The surface this antibody covers is mostly loops, edged by a few strand residues and dotted with charged side chains. It belongs to the tRNA-binding domain of the phenylalanine–tRNA ligase beta subunit from Dehalococcoides mccartyi.

Target sequence: KDKWPNVYVGQIMEVNRHPNADRLVLVKVDWGQGQETVVTGAPNCKAGDKVVFARTGAVLIDGHNGKEMVLKPAVLRGVESCGMVCSERELGLSDEHEGILILPADAPVGMLAS

The binder is an antibody Fv, starting as: VH: EVQLVESGGGLVQPGGSLRLSCAASGFTVSDHFMHWVRQAPGKGLEWVGWIRAYNGNKDYADSVKGRFTISADTSKNTAYLQMNSLRAEDTAVYYCARELLELGYWGQGTLVTVSS VL: DIQMTQSPSSLSASVGDRVTITCRASQDILYYLAWYQQKPGKAPKLLISSASRLQSGVPSRFSGSGSGTDFTLTISSLQPEDFATYYCQQDISRHFTFGQGTKVEIK

A model of the two together, with the target as the first chain:
Amino acid sequence: KDKWPNVYVGQIMEVNRHPNADRLVLVKVDWGQGQETVVTGAPNCKAGDKVVFARTGAVLIDGHNGKEMVLKPAVLRGVESCGMVCSERELGLSDEHEGILILPADAPVGMLAS
Amino acid sequence: EVQLVESGGGLVQPGGSLRLSCAASGFTVSDHFMHWVRQAPGKGLEWVGWIRAYNGNKDYADSVKGRFTISADTSKNTAYLQMNSLRAEDTAVYYCARELLELGYWGQGTLVTVSS
Amino acid sequence: DIQMTQSPSSLSASVGDRVTITCRASQDILYYLAWYQQKPGKAPKLLISSASRLQSGVPSRFSGSGSGTDFTLTISSLQPEDFATYYCQQDISRHFTFGQGTKVEIK
């Protein structure tokens, strides 16, 4: 039974340096029905990994204040971010938010996250 | 040890020009974002602009765009702020700063006074 | 540009007091917020990055919290050396902006 509308199993296709910020990366995520670029400061993004991808409109826990929030598009240092690669805190699973949650390698891309 | 030393400040007439230098040691200027931030006497901090020499990117506050130019010389490990068409409101202590996380390393500042 | 508004503009407190300073952004800046301390005649010093990450060498009595538009710097037990002006600053935009500053005076 799905727990999070607009939240999917995704796969990181590539990770590139942000042109305007050293602490940010551009993460291209295949979420099964397309690909999106996410801007993130998470230190553990690696191509090939299975991740929890939230689309705009997803309801998540804000990893920095612990309160519920609706994910919106954002522009970070001049580059648009369309989605989020989630940590455990944003999914309500724990207080861990230092990096993104990495799923087992066999997680099926495009499935709604549970 | 990371150090930043600004120089080149002084008194200049309105409409004049001045070039500030930010000599860096303990790191390579072209590997980082270098910023200029100013503070008018008795006032708060105002960001002026940044440069990332690696990819040629830079940006400026609207108040100085078109008049100020930030550059870097890797052979001297130095960032510069070229200030043209100076106005009285440009009077400030000018700091250079290196972006690591945020602006984690700052120089001591150099005073620029624009007055008749 | 994103406007950053600090409150209060100044305050007086006694050694040992808990001090809070707030910073409000004119639009959502997520967690891209830093706090700086500046003592008279000196360059600013970075205290907190990413809203809540304490910089190395900064005493643990300093803490930051918040996300979105509302942020707080807290000094849990004010010390004489904390007499200074504090600035918040956003770096989500290509154009950095600072708050107007909060001057903390020791009674």

Numbering runs sequentially along each chain instead of following an antibody scheme. Each round compares a variant with the baseline, the best design so far. All structures and outcomes are computed, and none is confirmed by experiment.

Problem: Round 1 makes heavy-chain R52L and N57T in CDR-H2. The arginine salt-bridges target D22 and hydrogen-bonds to the target's H18 backbone, while the asparagine bonds to target N20 and the P19 backbone. Would these mutations tighten or loosen the grip?

Solution: Loosen it greatly, the prediction says. No reliable pose emerges. Lost polar contacts are a plausible cause, but neither mutation can be singled out.

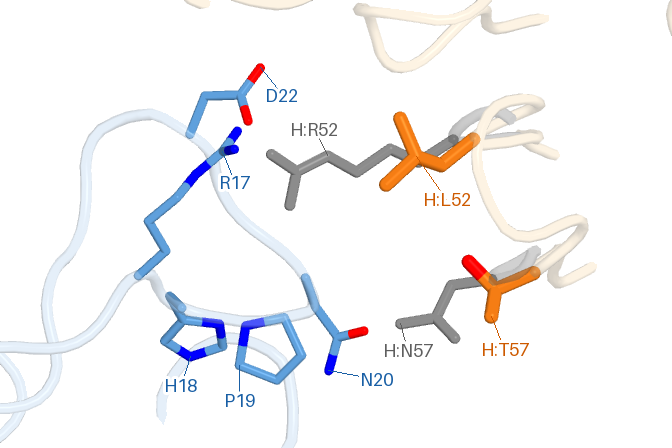
Heavy-chain R52L and N57T overlaid on the baseline pose, with old side chains gray, new ones orange and target R17, H18, P19, N20 and D22 blue. Only one of the repeated predictions is pictured each time, with dashes for its possible hydrogen bonds; some don't hold up in repeat predictions, and the text doesn't count them.

Problem: In CDR-L3, light-chain F96 rests against target R77. Does F96W weaken binding?

Solution: Yes, predicted binding falls sharply, and the antibody's placement becomes uncertain. The larger ring may not fit beside the arginine.

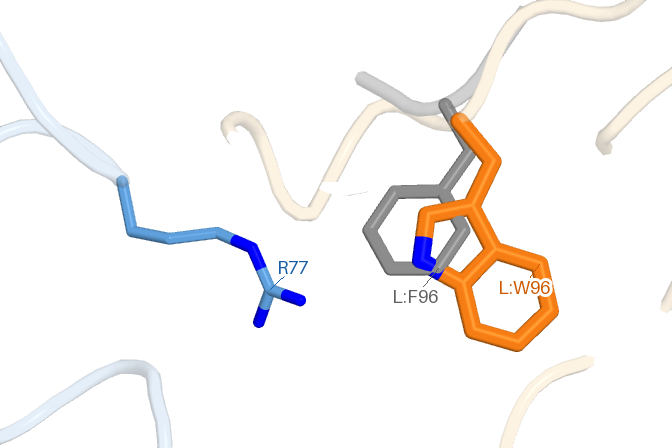
Light-chain F96W overlaid on the baseline pose near target R77.

Problem: Does trimming that same ring away from target R77, with light-chain F96A, improve affinity?

Solution: No, predicted affinity drops steeply, again without a dependable pose. With larger and smaller replacements both losing, phenylalanine's shape seems to matter.

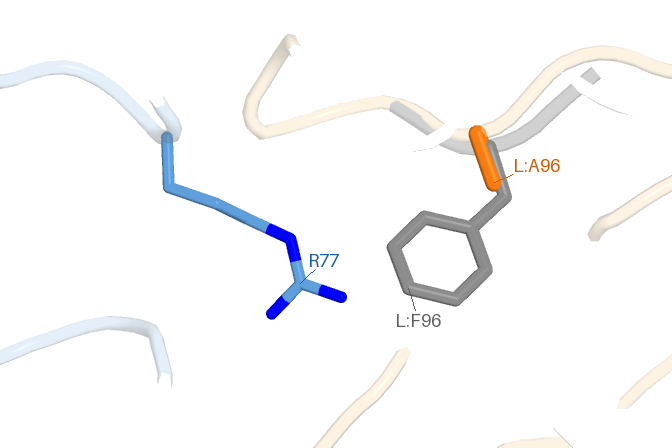
Light-chain F96A beside target R77.

Problem: Light-chain Y31, in CDR-L1, leans on target H64. Does Y31S give the target a stronger partner?

Solution: No, a much weaker one is predicted. There is no trustworthy pose, and the single original contact does not explain so large a loss.

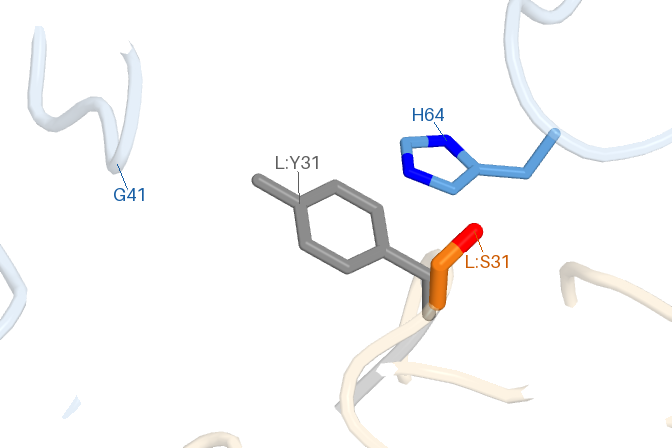
Light-chain Y31S overlaid on the baseline pose near target G41 and H64.

Problem: Heavy-chain E102, in CDR-H3, salt-bridges target R23. Is binding preserved, improved or reduced when E102Q accompanies light-chain F96W, next to target R77?

Solution: Reduced, in the prediction, with no clear pose. F96W already loses on its own, so the drop cannot be pinned on removing the charge.

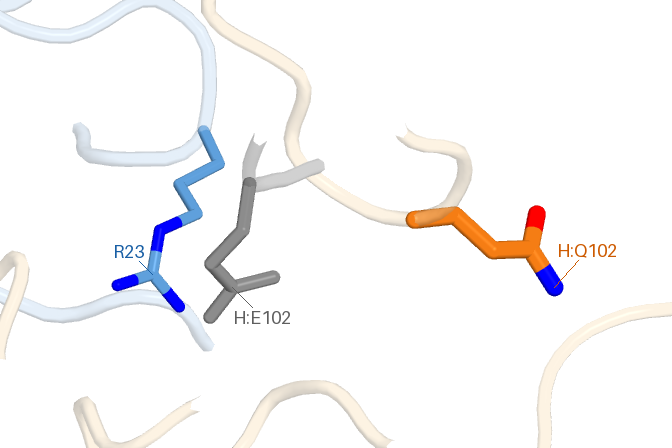
Heavy-chain E102Q overlaid on the baseline pose near target R23.

Problem: Light-chain I92, in CDR-L3, sits against target L76 and shares a backbone hydrogen bond with target R77. What is the verdict on I92W: tighter, looser or the same?

Solution: Far looser, as modelled, and the complex is poorly defined. Tryptophan's bulk may push the two backbones apart.

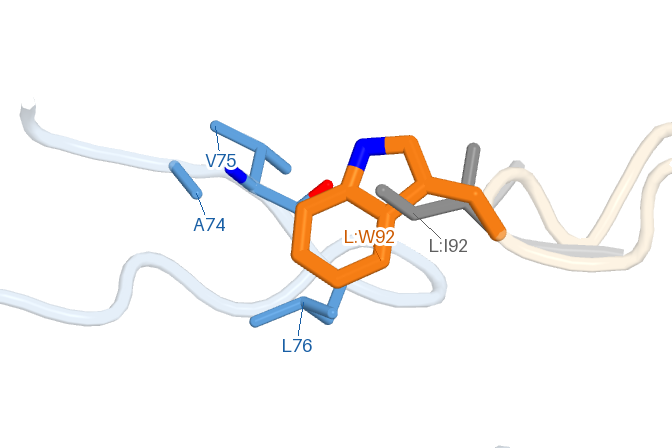
Light-chain I92W overlaid on the baseline pose near target A74, V75 and L76.

Problem: Round 7 returns to the tyrosine on target H64. Would light-chain Y31Q tighten or loosen the grip?

Solution: Neither, by the prediction, so the baseline stays. Glutamine also lies against target H64, although heavy-chain R52 loses its bond to target H18. An aromatic ring appears unnecessary here.

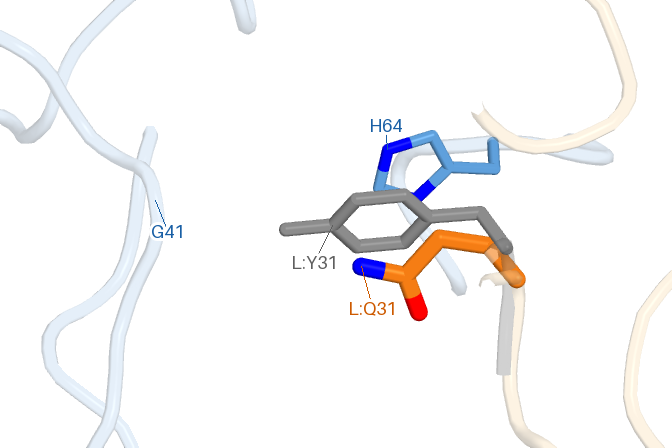
Light-chain Y31Q with target G41 and H64.

Problem: In CDR-H1, heavy-chain D31 grazes target D22, while heavy-chain F33 covers target N20, A21 and D22. Does combining D31R with F33Q weaken binding?

Solution: Yes, computed binding is much weaker. An arginine near an aspartate looks attractive on paper, but without a credible pose or separate variants, the cause remains open.

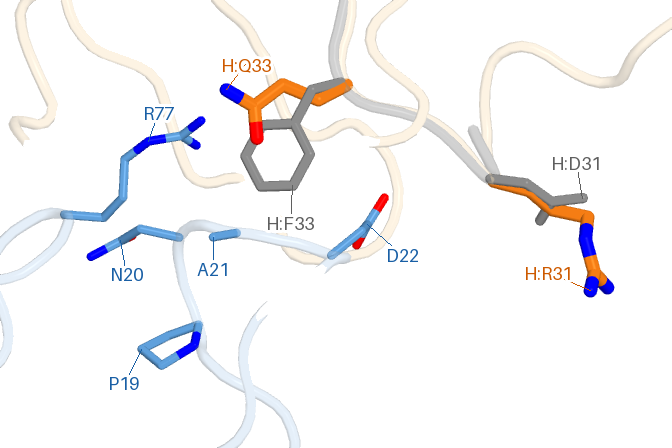
Heavy-chain D31R and F33Q overlaid on the baseline pose near target P19 through D22 and R77.

Problem: Light-chain R94, in CDR-L3, hydrogen-bonds to target N20 and lies along target R77 and G78. Does R94S improve affinity?

Solution: No, predicted affinity is steady, and the baseline is retained. Serine only brushes those three residues, suggesting that the arginine's contacts add little overall.

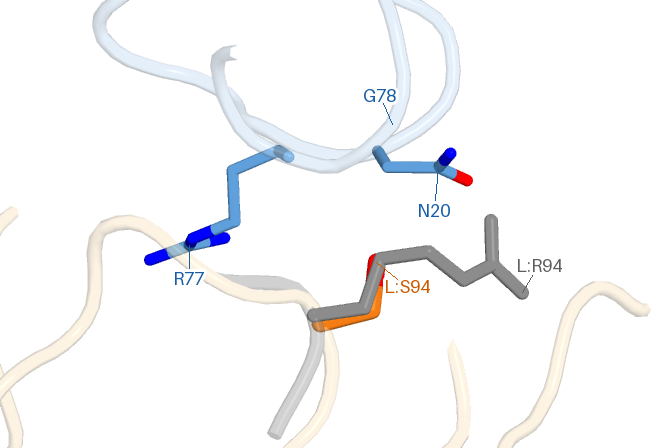
Light-chain R94S with target N20, R77 and G78.

Problem: Heavy-chain Y54, in CDR-H2, scarcely reaches target R17. Does Y54D make a stronger partner than the baseline?

Solution: Yes, a stronger one is predicted, and it becomes the baseline. Aspartate salt-bridges target R17, probably helping to offset the nearby positive charge of heavy-chain R52.

Other contacts shift too. Heavy-chain E99 bonds to the target's D22 backbone, and heavy-chain L101 gains packing with target L24 and a backbone bond to target R77. Meanwhile, heavy-chain R52 and E102 lose their salt bridges, and light-chain Y32 leaves target R23.

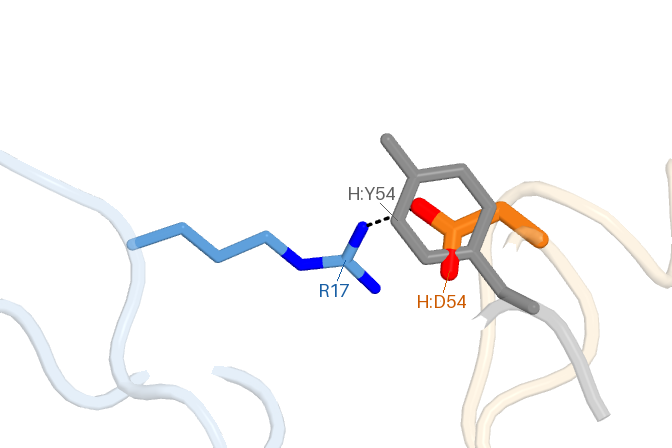
Heavy-chain Y54D beside target R17.

Problem: In CDR-H3, heavy-chain L100 skims target R23, while heavy-chain L101 contacts target L24 and R77. Is binding preserved, improved or reduced following L100D and L101G?

Solution: Improved, in the prediction, and both join the baseline. Aspartate salt-bridges target R23 despite sitting near the like-charged target D22. Glycine gives up the leucine's packing, but its backbone bonds to both target D22 and R77. Charge pairing and a closer-fitting loop may each contribute.

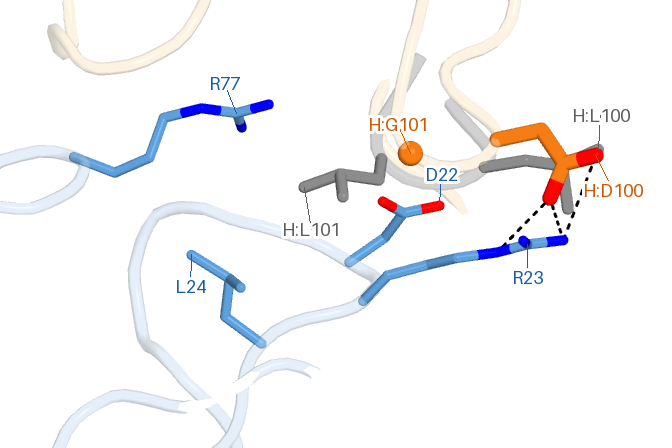
Heavy-chain L100D and L101G with target D22, R23, L24 and R77.

Problem: Heavy-chain D100E lengthens the acid paired with target R23, and light-chain Y31G removes the ring on target H64. Together, do they give tighter, looser or the same binding?

Solution: About the same, as computed, so neither is kept. Glutamate holds the salt bridge while avoiding target D22, and heavy-chain N57 gains a bond to target N20. Glycine hardly meets target H64. These effects may be small or may cancel.

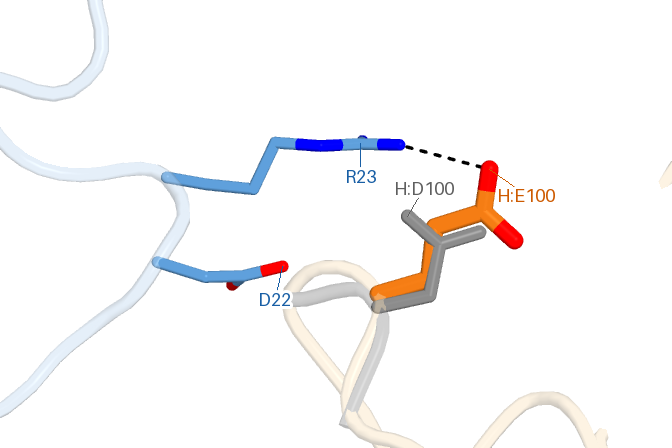
Heavy-chain D100E with target D22 and R23.

Problem: The backbone of heavy-chain G101 bonds to target D22 and R77, while light-chain S93, in CDR-L3, just brushes that arginine. Would G101W plus S93Y tighten or loosen the grip?

Solution: Loosen it severely, the prediction says, leaving no convincing pose. Either new ring could crowd this part of the interface.

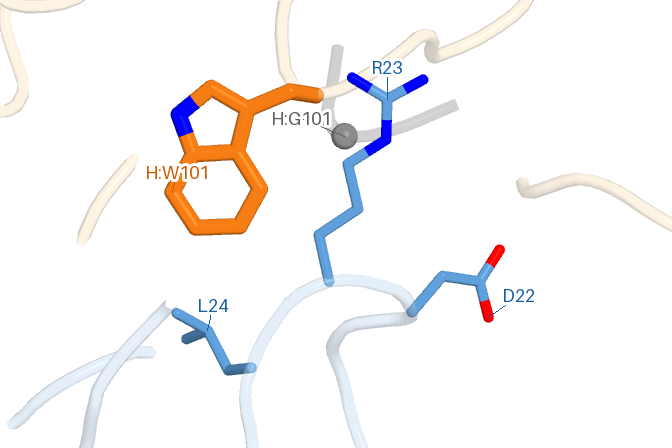
Heavy-chain G101W with target D22, R23 and L24.

Problem: Light-chain R94 bonds to target N20 and nestles against it and target R77 and G78. Does R94K weaken binding?

Solution: No, predicted binding looks unaffected, and the baseline stands. Lysine keeps the packing without the hydrogen bond, which again appears dispensable.

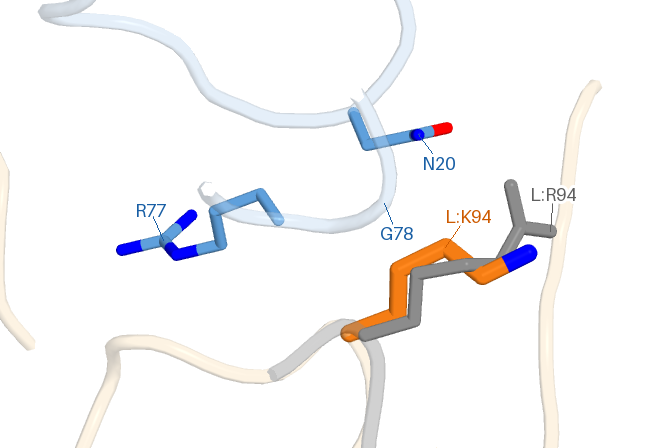
Light-chain R94K with target N20, R77 and G78.

Problem: Light-chain Y31 and I92 contact target H64 and L76, respectively. Does pairing Y31G with I92L improve affinity?

Solution: No, expected affinity holds level, and neither is carried forward. Leucine preserves the packing and the backbone bond to target R77, probably because it resembles isoleucine in size and hydrophobicity. Heavy-chain N55 and N57 gain bonds to target P19 and N20, while light-chain R94 loses its packing against the latter. Glycine again nearly lets go of target H64, leaving serine's earlier loss unexplained.

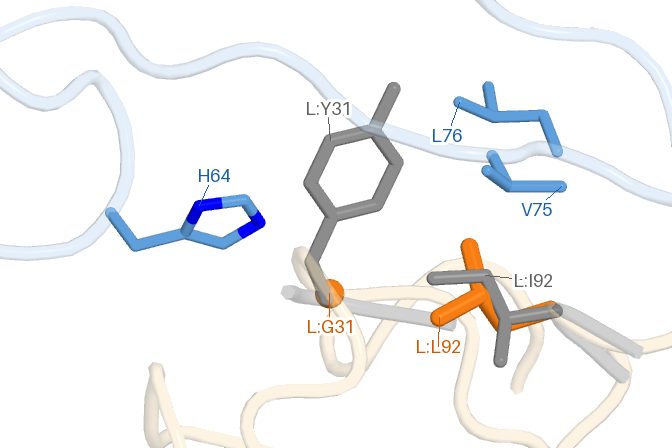
Light-chain Y31G and I92L with target H64, V75 and L76.

Problem: Heavy-chain F33 covers target N20 through D22, and light-chain S52, in CDR-L2, grazes target H64. Do F33G and S52D give the target a stronger partner?

Solution: Yes, the modelled partner is stronger, and both enter the baseline. Target D22 now hydrogen-bonds to the new glycine's backbone and to heavy-chain H32, while heavy-chain R52 engages target P19. Heavy-chain D100 no longer sits close to target D22, though bonds from heavy-chain G101 to that residue and from light-chain R94 to target N20 disappear.

Removing the ring may let the target loop settle closer. Light-chain D52 still only grazes target H64, but no variant separates the two mutations.

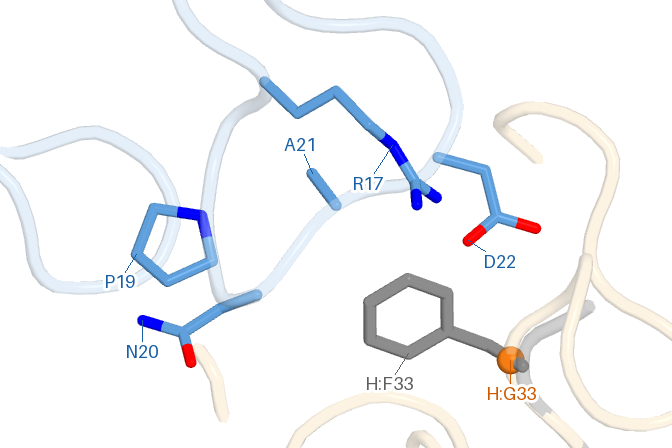
Heavy-chain F33G with target R17 and P19 through D22.

Problem: Light-chain R94 lies against target N20, R77 and G78, and light-chain F96 also supports target R77. What is the verdict on R94Y with F96L: tighter, looser or the same?

Solution: Looser, as predicted, so the baseline holds. Tyrosine retains only the target N20 contact, leucine scarcely reaches target R77, and heavy-chain G101 loses its bond to that arginine. Poorer enclosure of target R77 is the likely reason.

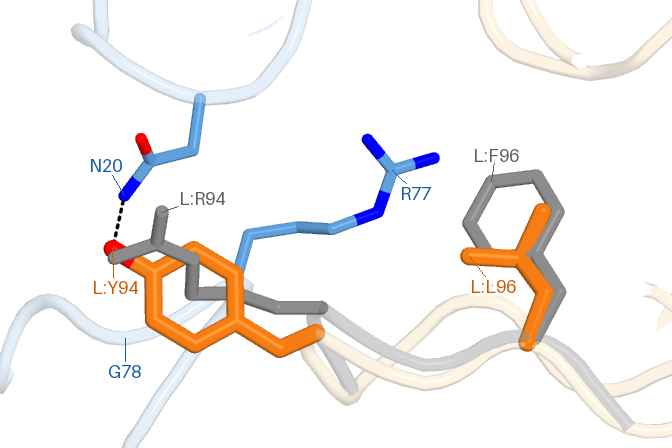
Light-chain R94Y and F96L with target N20, R77 and G78.

The top-ranked variant carries heavy-chain F33G, Y54D, L100D and L101G, plus light-chain S52D. Its interface is confidently modelled, and its predicted binding is far better than the start's.

Its sequence: VH: EVQLVESGGGLVQPGGSLRLSCAASGFTVSDHGMHWVRQAPGKGLEWVGWIRADNGNKDYADSVKGRFTISADTSKNTAYLQMNSLRAEDTAVYYCAREDGELGYWGQGTLVTVSS VL: DIQMTQSPSSLSASVGDRVTITCRASQDILYYLAWYQQKPGKAPKLLISSADRLQSGVPSRFSGSGSGTDFTLTISSLQPEDFATYYCQQDISRHFTFGQGTKVEIK

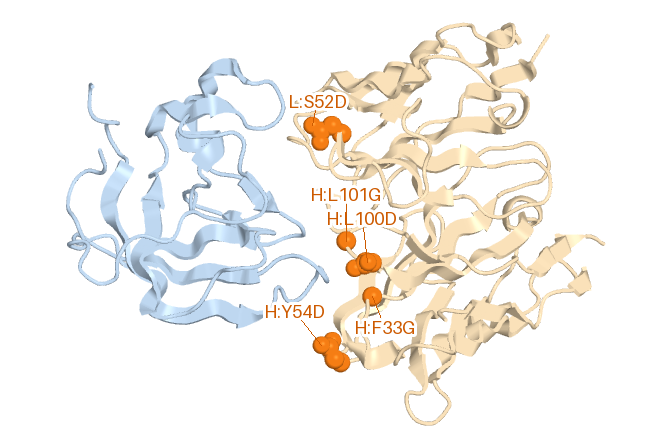
The final complex, with the target pale blue, the binder pale orange and side chains that differ from the start as orange spheres.

For this target, the predictions favor acids facing its arginines: heavy-chain D54 at target R17, heavy-chain aspartate or glutamate at position 100 for target R23, and heavy-chain E99 at target R77. Around target R77 and L76, they also favor light-chain F96 and a medium aliphatic side chain at light-chain position 92.

Along the target's H18–D22 loop, the preferred model uses hydrogen bonds from heavy-chain H32, R52, N55 and N57, with heavy-chain W50 providing packing. Glycines at heavy-chain positions 33 and 101 offer backbone bonds to target D22 and R77, though each arrives alongside another mutation. Light-chain position 94 tolerates serine or lysine, and position 31 accepts glutamine or, in pairs, glycine.

The predictions argue against replacing light-chain F96, or placing tryptophan at light-chain position 92 or serine at 31. They also disfavor three pairs: heavy-chain R52L with N57T, heavy-chain D31R with F33Q, and bulky rings at heavy-chain 101 and light-chain 93.